Side-chain substitutions in a nanobody against a YolD-like protein

The target was a YolD-like family protein from Cohnella.

Target sequence: MRDGSEGKARGDSEFPGLDPQVWEEILRVLLESYGHQTEARFQLYDPFEDCAVIGVVERVDPYNRTFTVDGERFKMVDIIGATVV

Starting nanobody, numbered sequentially along the chain: EVQLVESGGGVVQPGRSLRLSCAASGFTFLLYVDHWVRQAPGKGLEWIGNILVSIDTDYNPSLKSLVTISRDDSTNTLYLQMNSLRAEDTAIYYCARIEFELFGPPTEYWGKGTLVTVSS

The two are predicted to dock like this:
Amino acid sequence: MRDGSEGKARGDSEFPGLDPQVWEEILRVLLESYGHQTEARFQLYDPFEDCAVIGVVERVDPYNRTFTVDGERFKMVDIIGATVV
Amino acid sequence: EVQLVESGGGVVQPGRSLRLSCAASGFTFLLYVDHWVRQAPGKGLEWIGNILVSIDTDYNPSLKSLVTISRDDSTNTLYLQMNSLRAEDTAIYYCARIEFELFGPPTEYWGKGTLVTVSS
């Protein structure tokens, strides 16, 4: 009964909190993209789809915990992975 | 323990330039904004400007042409360059850091300040 809790889709089951070191890497990629205009890929948590955003971070709002790519605002809490392209 | 320590204050002649430093230690968060603020004798606090990590600066419009804020990431040190100093720039200069965790309110830290006296 509990054995299937670690199944295929994290969005369909329990969303675990991020490991602090994963969050640190996400922030590092985000700030690299903003500071050096580096293209990056941000994997976003979505309960139903493989959702990612690719581009250069053009704005960071630390108070609202958002970032902007291609004129669209995204929440930092939704990022579950980040890499430089 | 977290600490911000300003330095570089002192007595300087009008028209000269001065660079203040703010050494940060013990901080662990990657997302923060550093500010410079000053308080002239008998006056309230005046915001000078800020820097998002080491990337994006913003300035008090009335001071923008006279000041530059920067950081050295290798020494975790914030700088304030001030040019064409005048008597009205006499103040205690403070640095402050606001750290932004993913969840929860931001945390605000202040240094103890460094006195700049501009005197002819």

All structures and binding outcomes described here were computed rather than measured.

The first variant combined L30W in the nanobody's CDR1 with F100V in CDR3, and was predicted to bind worse than the starting design, which remained the reference. Leucine 30 had rested against the target's helical residues E24 and L27, whereas tryptophan met W23 instead. Valine 100 kept the phenylalanine's contacts with target P62 and R65 but lost Y63. Either change could have been responsible, and a new contact between binder F103 and target R10 did not compensate.

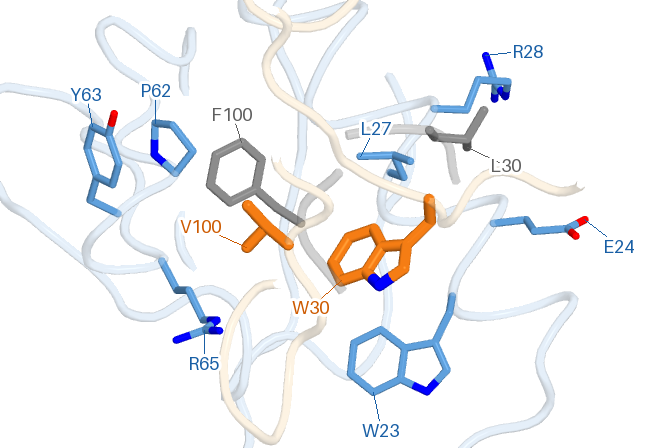
F100V and L30W near target W23, E24, L27, R28, P62, Y63 and R65, with old side chains in gray, new ones in orange and target residues in blue. Each close-up shows one of several predicted models, with close polar atoms joined by dashes; the description keeps to bonds found in a majority of the models.

With D56S in CDR2 and F103L in CDR3, computed binding went up. Serine preserved the aspartate's hydrogen bond and packing with target Y34 while removing a negative charge, and residue 103 exchanged target V77 for F15. This comparison alone could not divide the credit. Both substitutions were carried into the new reference.

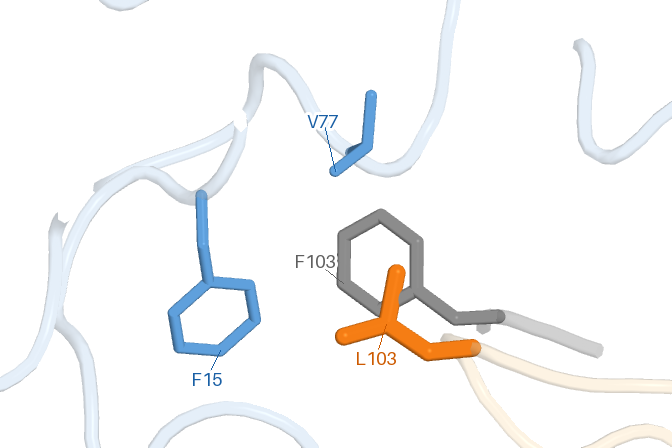
F103L with target F15 and V77.

L102D, in CDR3, was expected to hurt binding. The leucine had lain against a hydrophobic patch formed by target W23, M76 and V77. Aspartate left that patch and made only a backbone hydrogen bond to target R65, probably because a carboxylate is costly to bury among nonpolar groups. Contacts also shifted elsewhere, with binder L30 losing target L27 and binder L31 losing target M76. Leucine was retained.

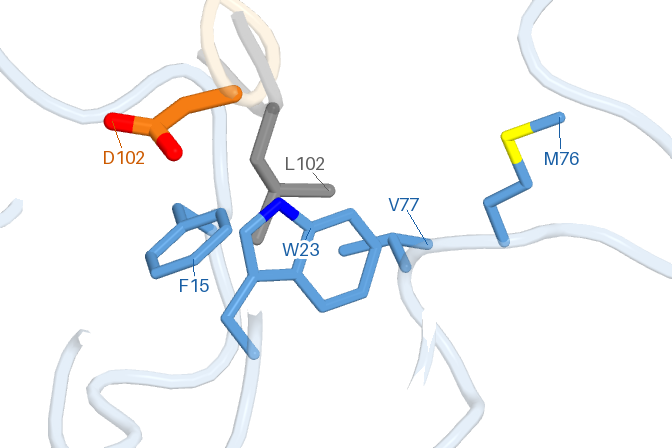
L102D with target F15, W23, M76 and V77.

A variant carrying L31N in CDR1 and S56I in CDR2 was predicted to bind far worse and was set aside. In the reference, binder L31 touched target P62 and M76, and S56 formed a hydrogen bond to target Y34. The variant could not be placed reliably on the target, so its contacts were unknown. Making a nonpolar contact polar and removing a hydroxyl were both plausible causes.

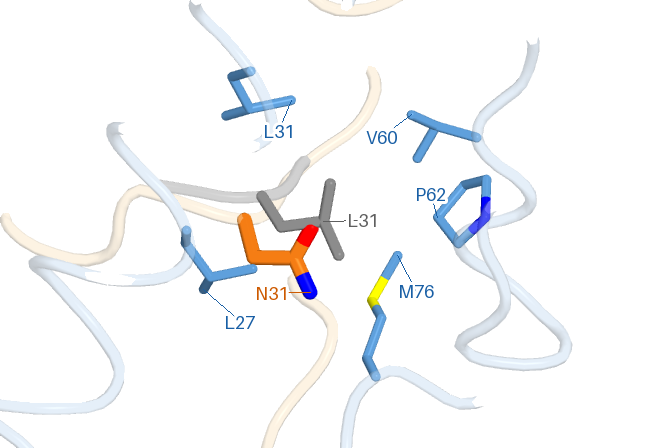
L31N, with the variant laid onto the reference pose, beside target L27, L31, V60, P62 and M76.

Pairing L31F with L52Y in CDR2 sent computed binding sharply down, and neither was kept. Binder L31 had contacted target P62 and M76, while L52 had sat against target Y34 and V60. Again, no dependable model of the complex emerged. Aromatic rings may have been too bulky for spaces that accommodated leucine, although neither substitution was tested alone.

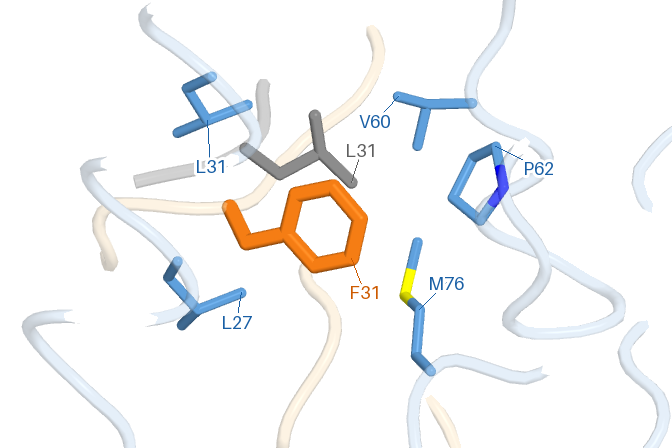
L31F with target L27, L31, V60, P62 and M76.

S56D restored the starting residue in CDR2 and was predicted to weaken binding. Both side chains touched target Y34 and formed a hydrogen bond with it, so the contacts did not explain the difference. A neutral hydroxyl may be easier than a carboxylate to withdraw partly from water. Because L103 was unchanged, this variant showed that serine had a modelled benefit of its own, and it stayed.

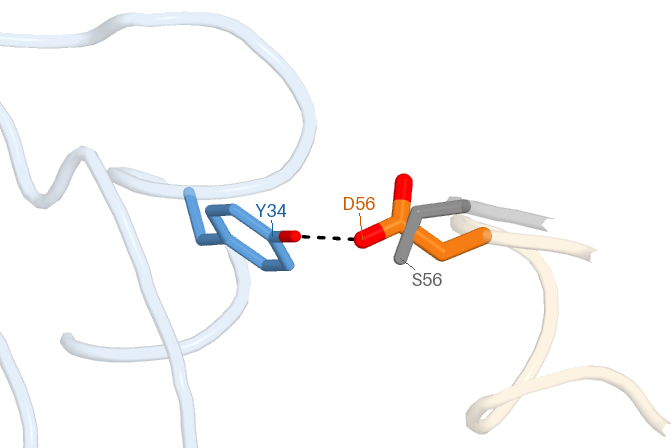
S56D beside target Y34.

Computed binding also went down with S56T. Threonine maintained the hydrogen bond to target Y34 but no longer packed against that residue. The neighboring binder I55 lost target L31, although binder L52 gained target P62. The added methyl group may have disturbed the close fit of CDR2 against the helix, and the reference was unchanged.

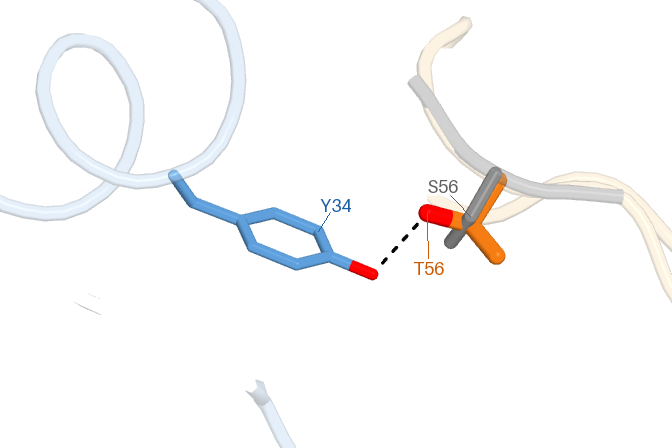
S56T beside target Y34.

V33I, in CDR1, left predicted binding about the same. Valine had only grazed target P62, whereas the longer isoleucine reached both P62 and Y63 in that loop, and binder L52 also gained P62. The additional nonpolar contact brought no clear advantage, so valine remained.

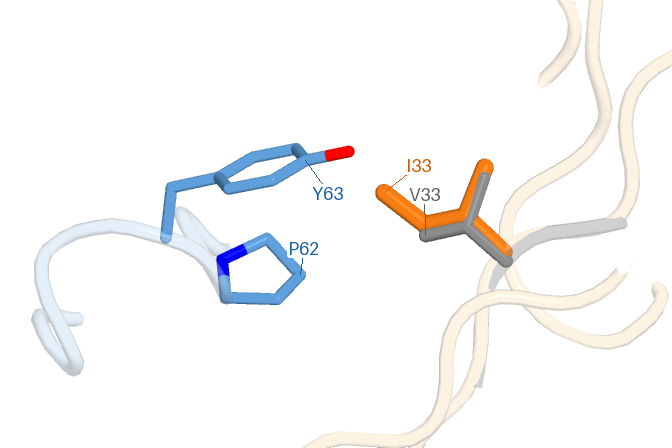
V33I with target P62 and Y63.

The CDR2 substitution I55D was expected to hurt binding severely and was not adopted. Isoleucine had covered target L31, Y34 and G35, a largely nonpolar helical surface where glycine leaves room for a close approach. The variant had no reliably predicted binding position. A likely reason was that aspartate both removed hydrophobic bulk and brought a charge to a surface poorly suited to it.

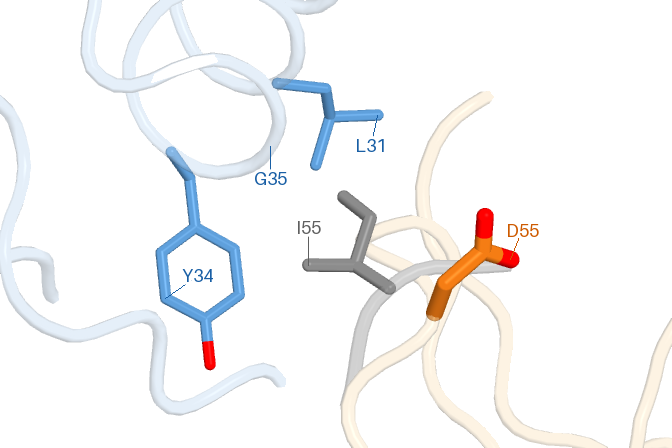
I55D, with the variant superimposed on the reference pose, beside target L31, Y34 and G35.

The S56P variant was predicted to bind worse. Proline has no hydroxyl to offer target Y34, and it made no consistent contact with the target. Binder I55 also lost target L31, perhaps because the proline ring constrained the CDR2 backbone. Serine was kept, and its advantage over aspartate, threonine and proline suggested a preference for a small, neutral, unbranched hydrogen-bonding group.

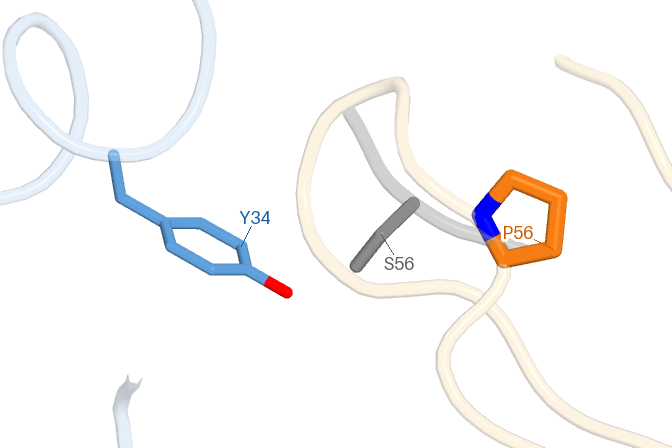
S56P beside target Y34.

With F100S in CDR3, computed binding fell steeply. Phenylalanine had spanned target P62, Y63 and R65. Serine still touched P62 and formed hydrogen bonds to its backbone and to R65, while binder V33 picked up target Y63. These new interactions apparently could not replace the broad surface of the ring, and F100 stayed in the reference.

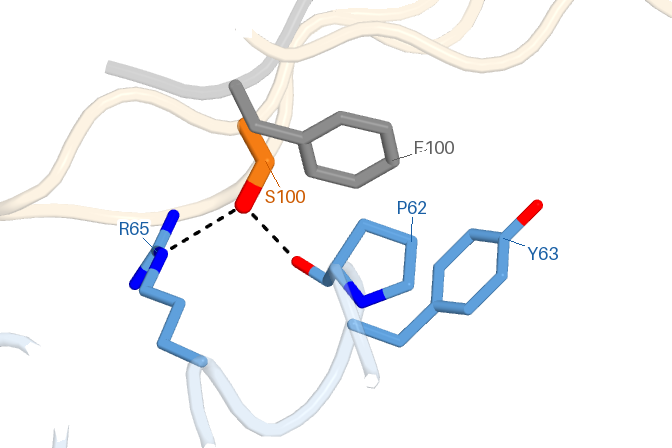
F100S with target P62, Y63 and R65.

F29S, in CDR1, was expected to help binding, and the variant became the reference. Neither residue made a persistent contact with the target, and the only change noted elsewhere was that binder F100 lost its packing against target R65. The contacts therefore did not explain the gain. An indirect effect on the loop carrying binder L30 and L31 was possible but unproven.

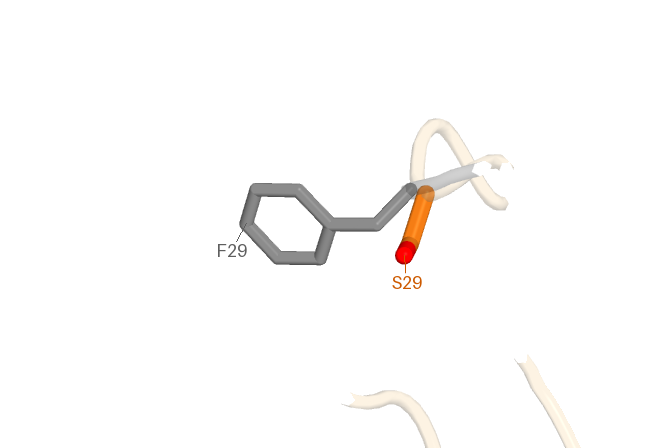
F29S, with no target residue close enough to be drawn.

Two CDR3 substitutions, L102F and P106F, together lowered computed binding and were dropped. Phenylalanine 102 retained target W23 and V77 but lost M76, while residue 106 only brushed target R65 both before and after. A flat ring may have fitted the hydrophobic patch less well than branched leucine. Removing the proline could also have loosened the loop, and the two effects were not separated.

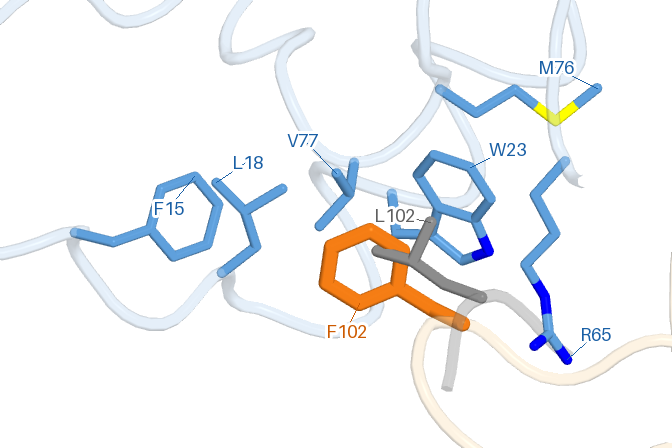
L102F with target F15, L18, W23, R65, M76 and V77.

The combination of L30Y in CDR1 and F100W in CDR3 was predicted to bind much worse. Tyrosine 30 held on to target E24 and L27 but lost R28, and binder V53 parted from target L31. Tryptophan 100 kept target P62 and Y63, adding contact with R65 and a hydrogen bond to the P62 backbone. These mixed changes did not readily explain so large a decline, though the bigger rings may have shifted the overall fit. Neither substitution was carried forward.

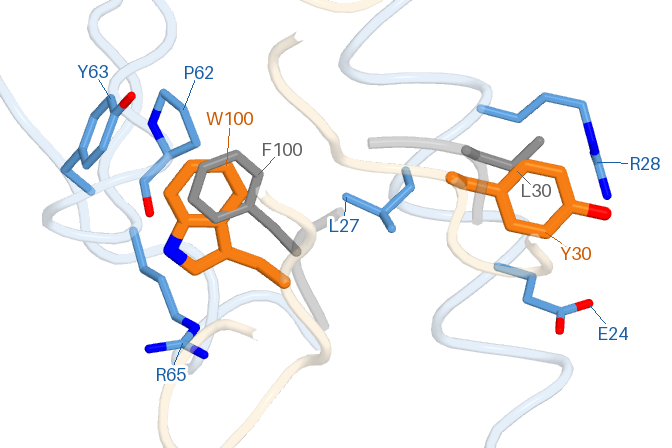
L30Y and F100W with target E24, L27, R28, P62, Y63 and R65.

I98D, in CDR3, raised computed binding and was taken into the reference. Isoleucine had simply leaned against target Y63. Aspartate preserved that contact and added a hydrogen bond, while binder V33 came to rest against target P62 and Y63. A tyrosine hydroxyl is a good donor to a carboxylate, which may explain why aspartate suited this position when it had fared poorly at 55 and 102. Its showing beside target Y34 at position 56 suggested that the local geometry mattered as well.

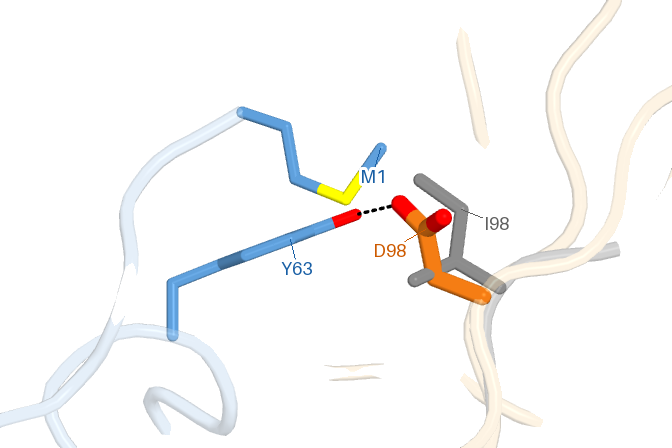
I98D with target M1 and Y63.

The CDR1 variant L31G was predicted to bind far worse. In the reference, binder L31 bridged target L27, P62 and M76, which are distant in sequence but form one nonpolar surface. Glycine made only glancing contact with target L27 and L31. Deleting the side chain probably left a gap in the interface and may also have made the loop more flexible. Leucine was retained.

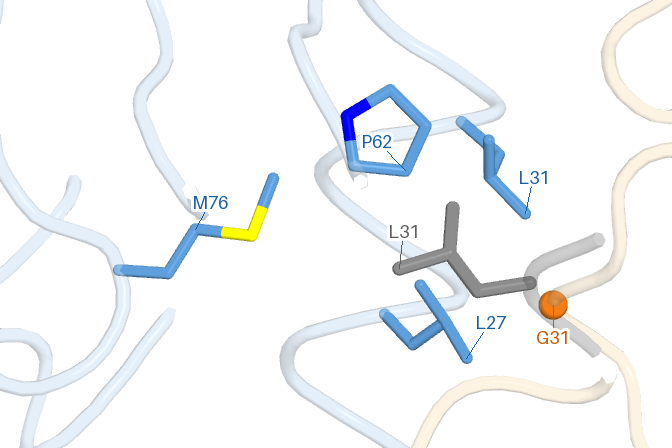
Binder L31G with target L27, L31, P62 and M76.

E108I, in CDR3, made no appreciable difference to computed binding. Neither glutamate nor isoleucine engaged the target consistently, which probably explained why so large a chemical change was tolerated. The reference kept its glutamate.

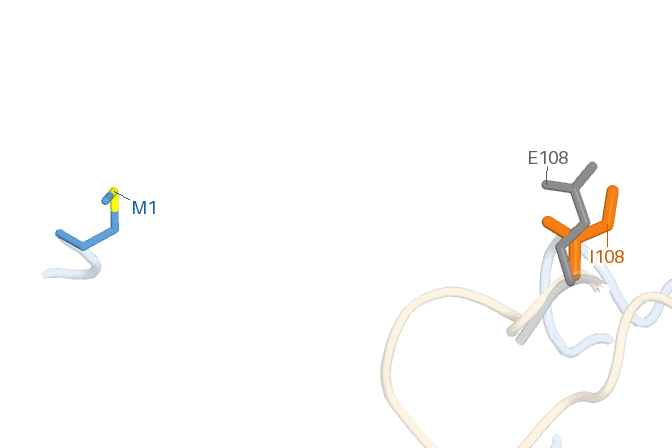
E108I with target M1.

F100A was expected to hurt binding greatly and was not kept. The CDR3 phenylalanine contacted target P62, Y63 and R65 in the current reference, but alanine reached only P62. Since a small polar residue and a small nonpolar one had each fared badly here, loss of the ring's packing was the likeliest common cause.

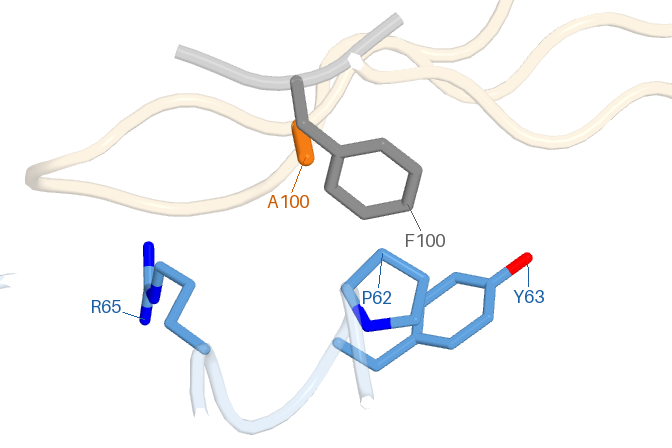
F100A with target P62, Y63 and R65.

When V53A and S56D were combined in CDR2, computed binding went down and the reference stood. Valine 53 had touched target L31, whereas alanine met Y34 instead. Aspartate 56 retained both the packing and the hydrogen bond with target Y34. S56D had already been unfavorable alone, so the result did not establish a separate cost for V53A.

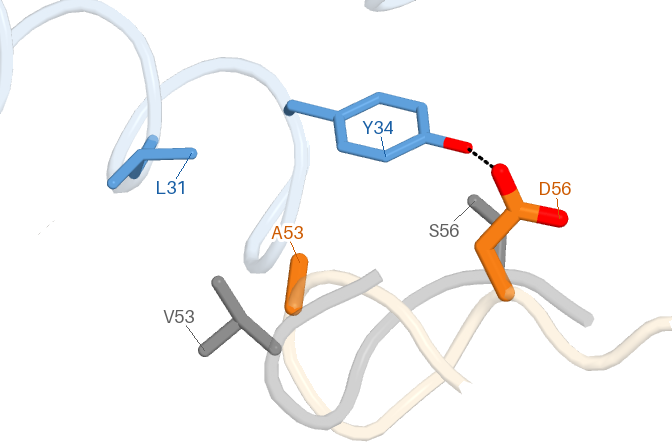
S56D and V53A with target L31 and Y34.

The best design overall carried F29S, D56S, I98D and F103L. It was predicted to bind far better than the starting nanobody, and its interface was modelled with confidence.

Final sequence: EVQLVESGGGVVQPGRSLRLSCAASGFTSLLYVDHWVRQAPGKGLEWIGNILVSISTDYNPSLKSLVTISRDDSTNTLYLQMNSLRAEDTAIYYCARDEFELLGPPTEYWGKGTLVTVSS

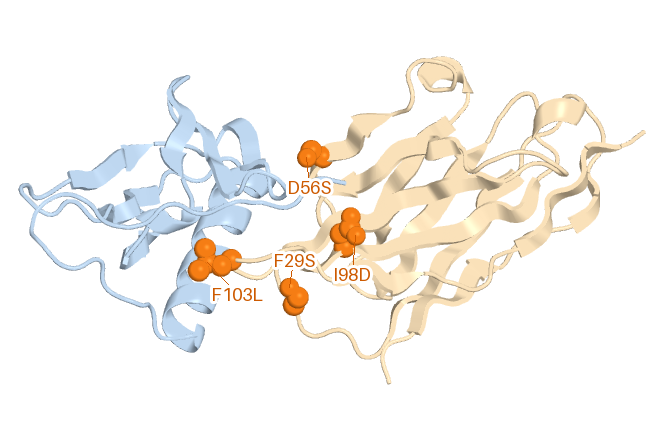
The whole final complex, with the target in pale blue, the binder in pale orange and side chains that differ from the start as orange spheres.

Taken together, the predictions favored a binder that covered the target's nonpolar surfaces with aliphatic side chains. Single substitutions supported binder L31 against target L27, P62 and M76, binder I55 against target Y34 and G35, and binder L102 against target W23, M76 and V77. Binder L30, L52 and V53 extended this coverage along the helical surface from target E24 to Y34, although they were changed only in pairs. At binder position 100, the favored residue was phenylalanine, lying across target P62, Y63 and R65.

Around this core, the models favored particular polar partners for the target's tyrosines: serine at binder position 56 for Y34, and aspartate at 98 for Y63. In the final complex, binder H35 also formed a hydrogen bond to target Y63, and binder E101, L102 and G104 made backbone hydrogen bonds to target R65. Away from the contact surface, serine was preferred to phenylalanine at binder position 29, for reasons that remained unclear.

The predictions argued against placing aspartate at binder positions 55 or 102, stripping the side chain from 31, shrinking 100, or replacing S56 with a charged, branched or cyclic residue. Every paired variant that put an aromatic ring in place of binder L30, L31, L52 or L102 also lost computed binding. Added contacts and hydrogen bonds did not by themselves ensure a predicted gain, and the favored designs were those that kept the hydrophobic core in place.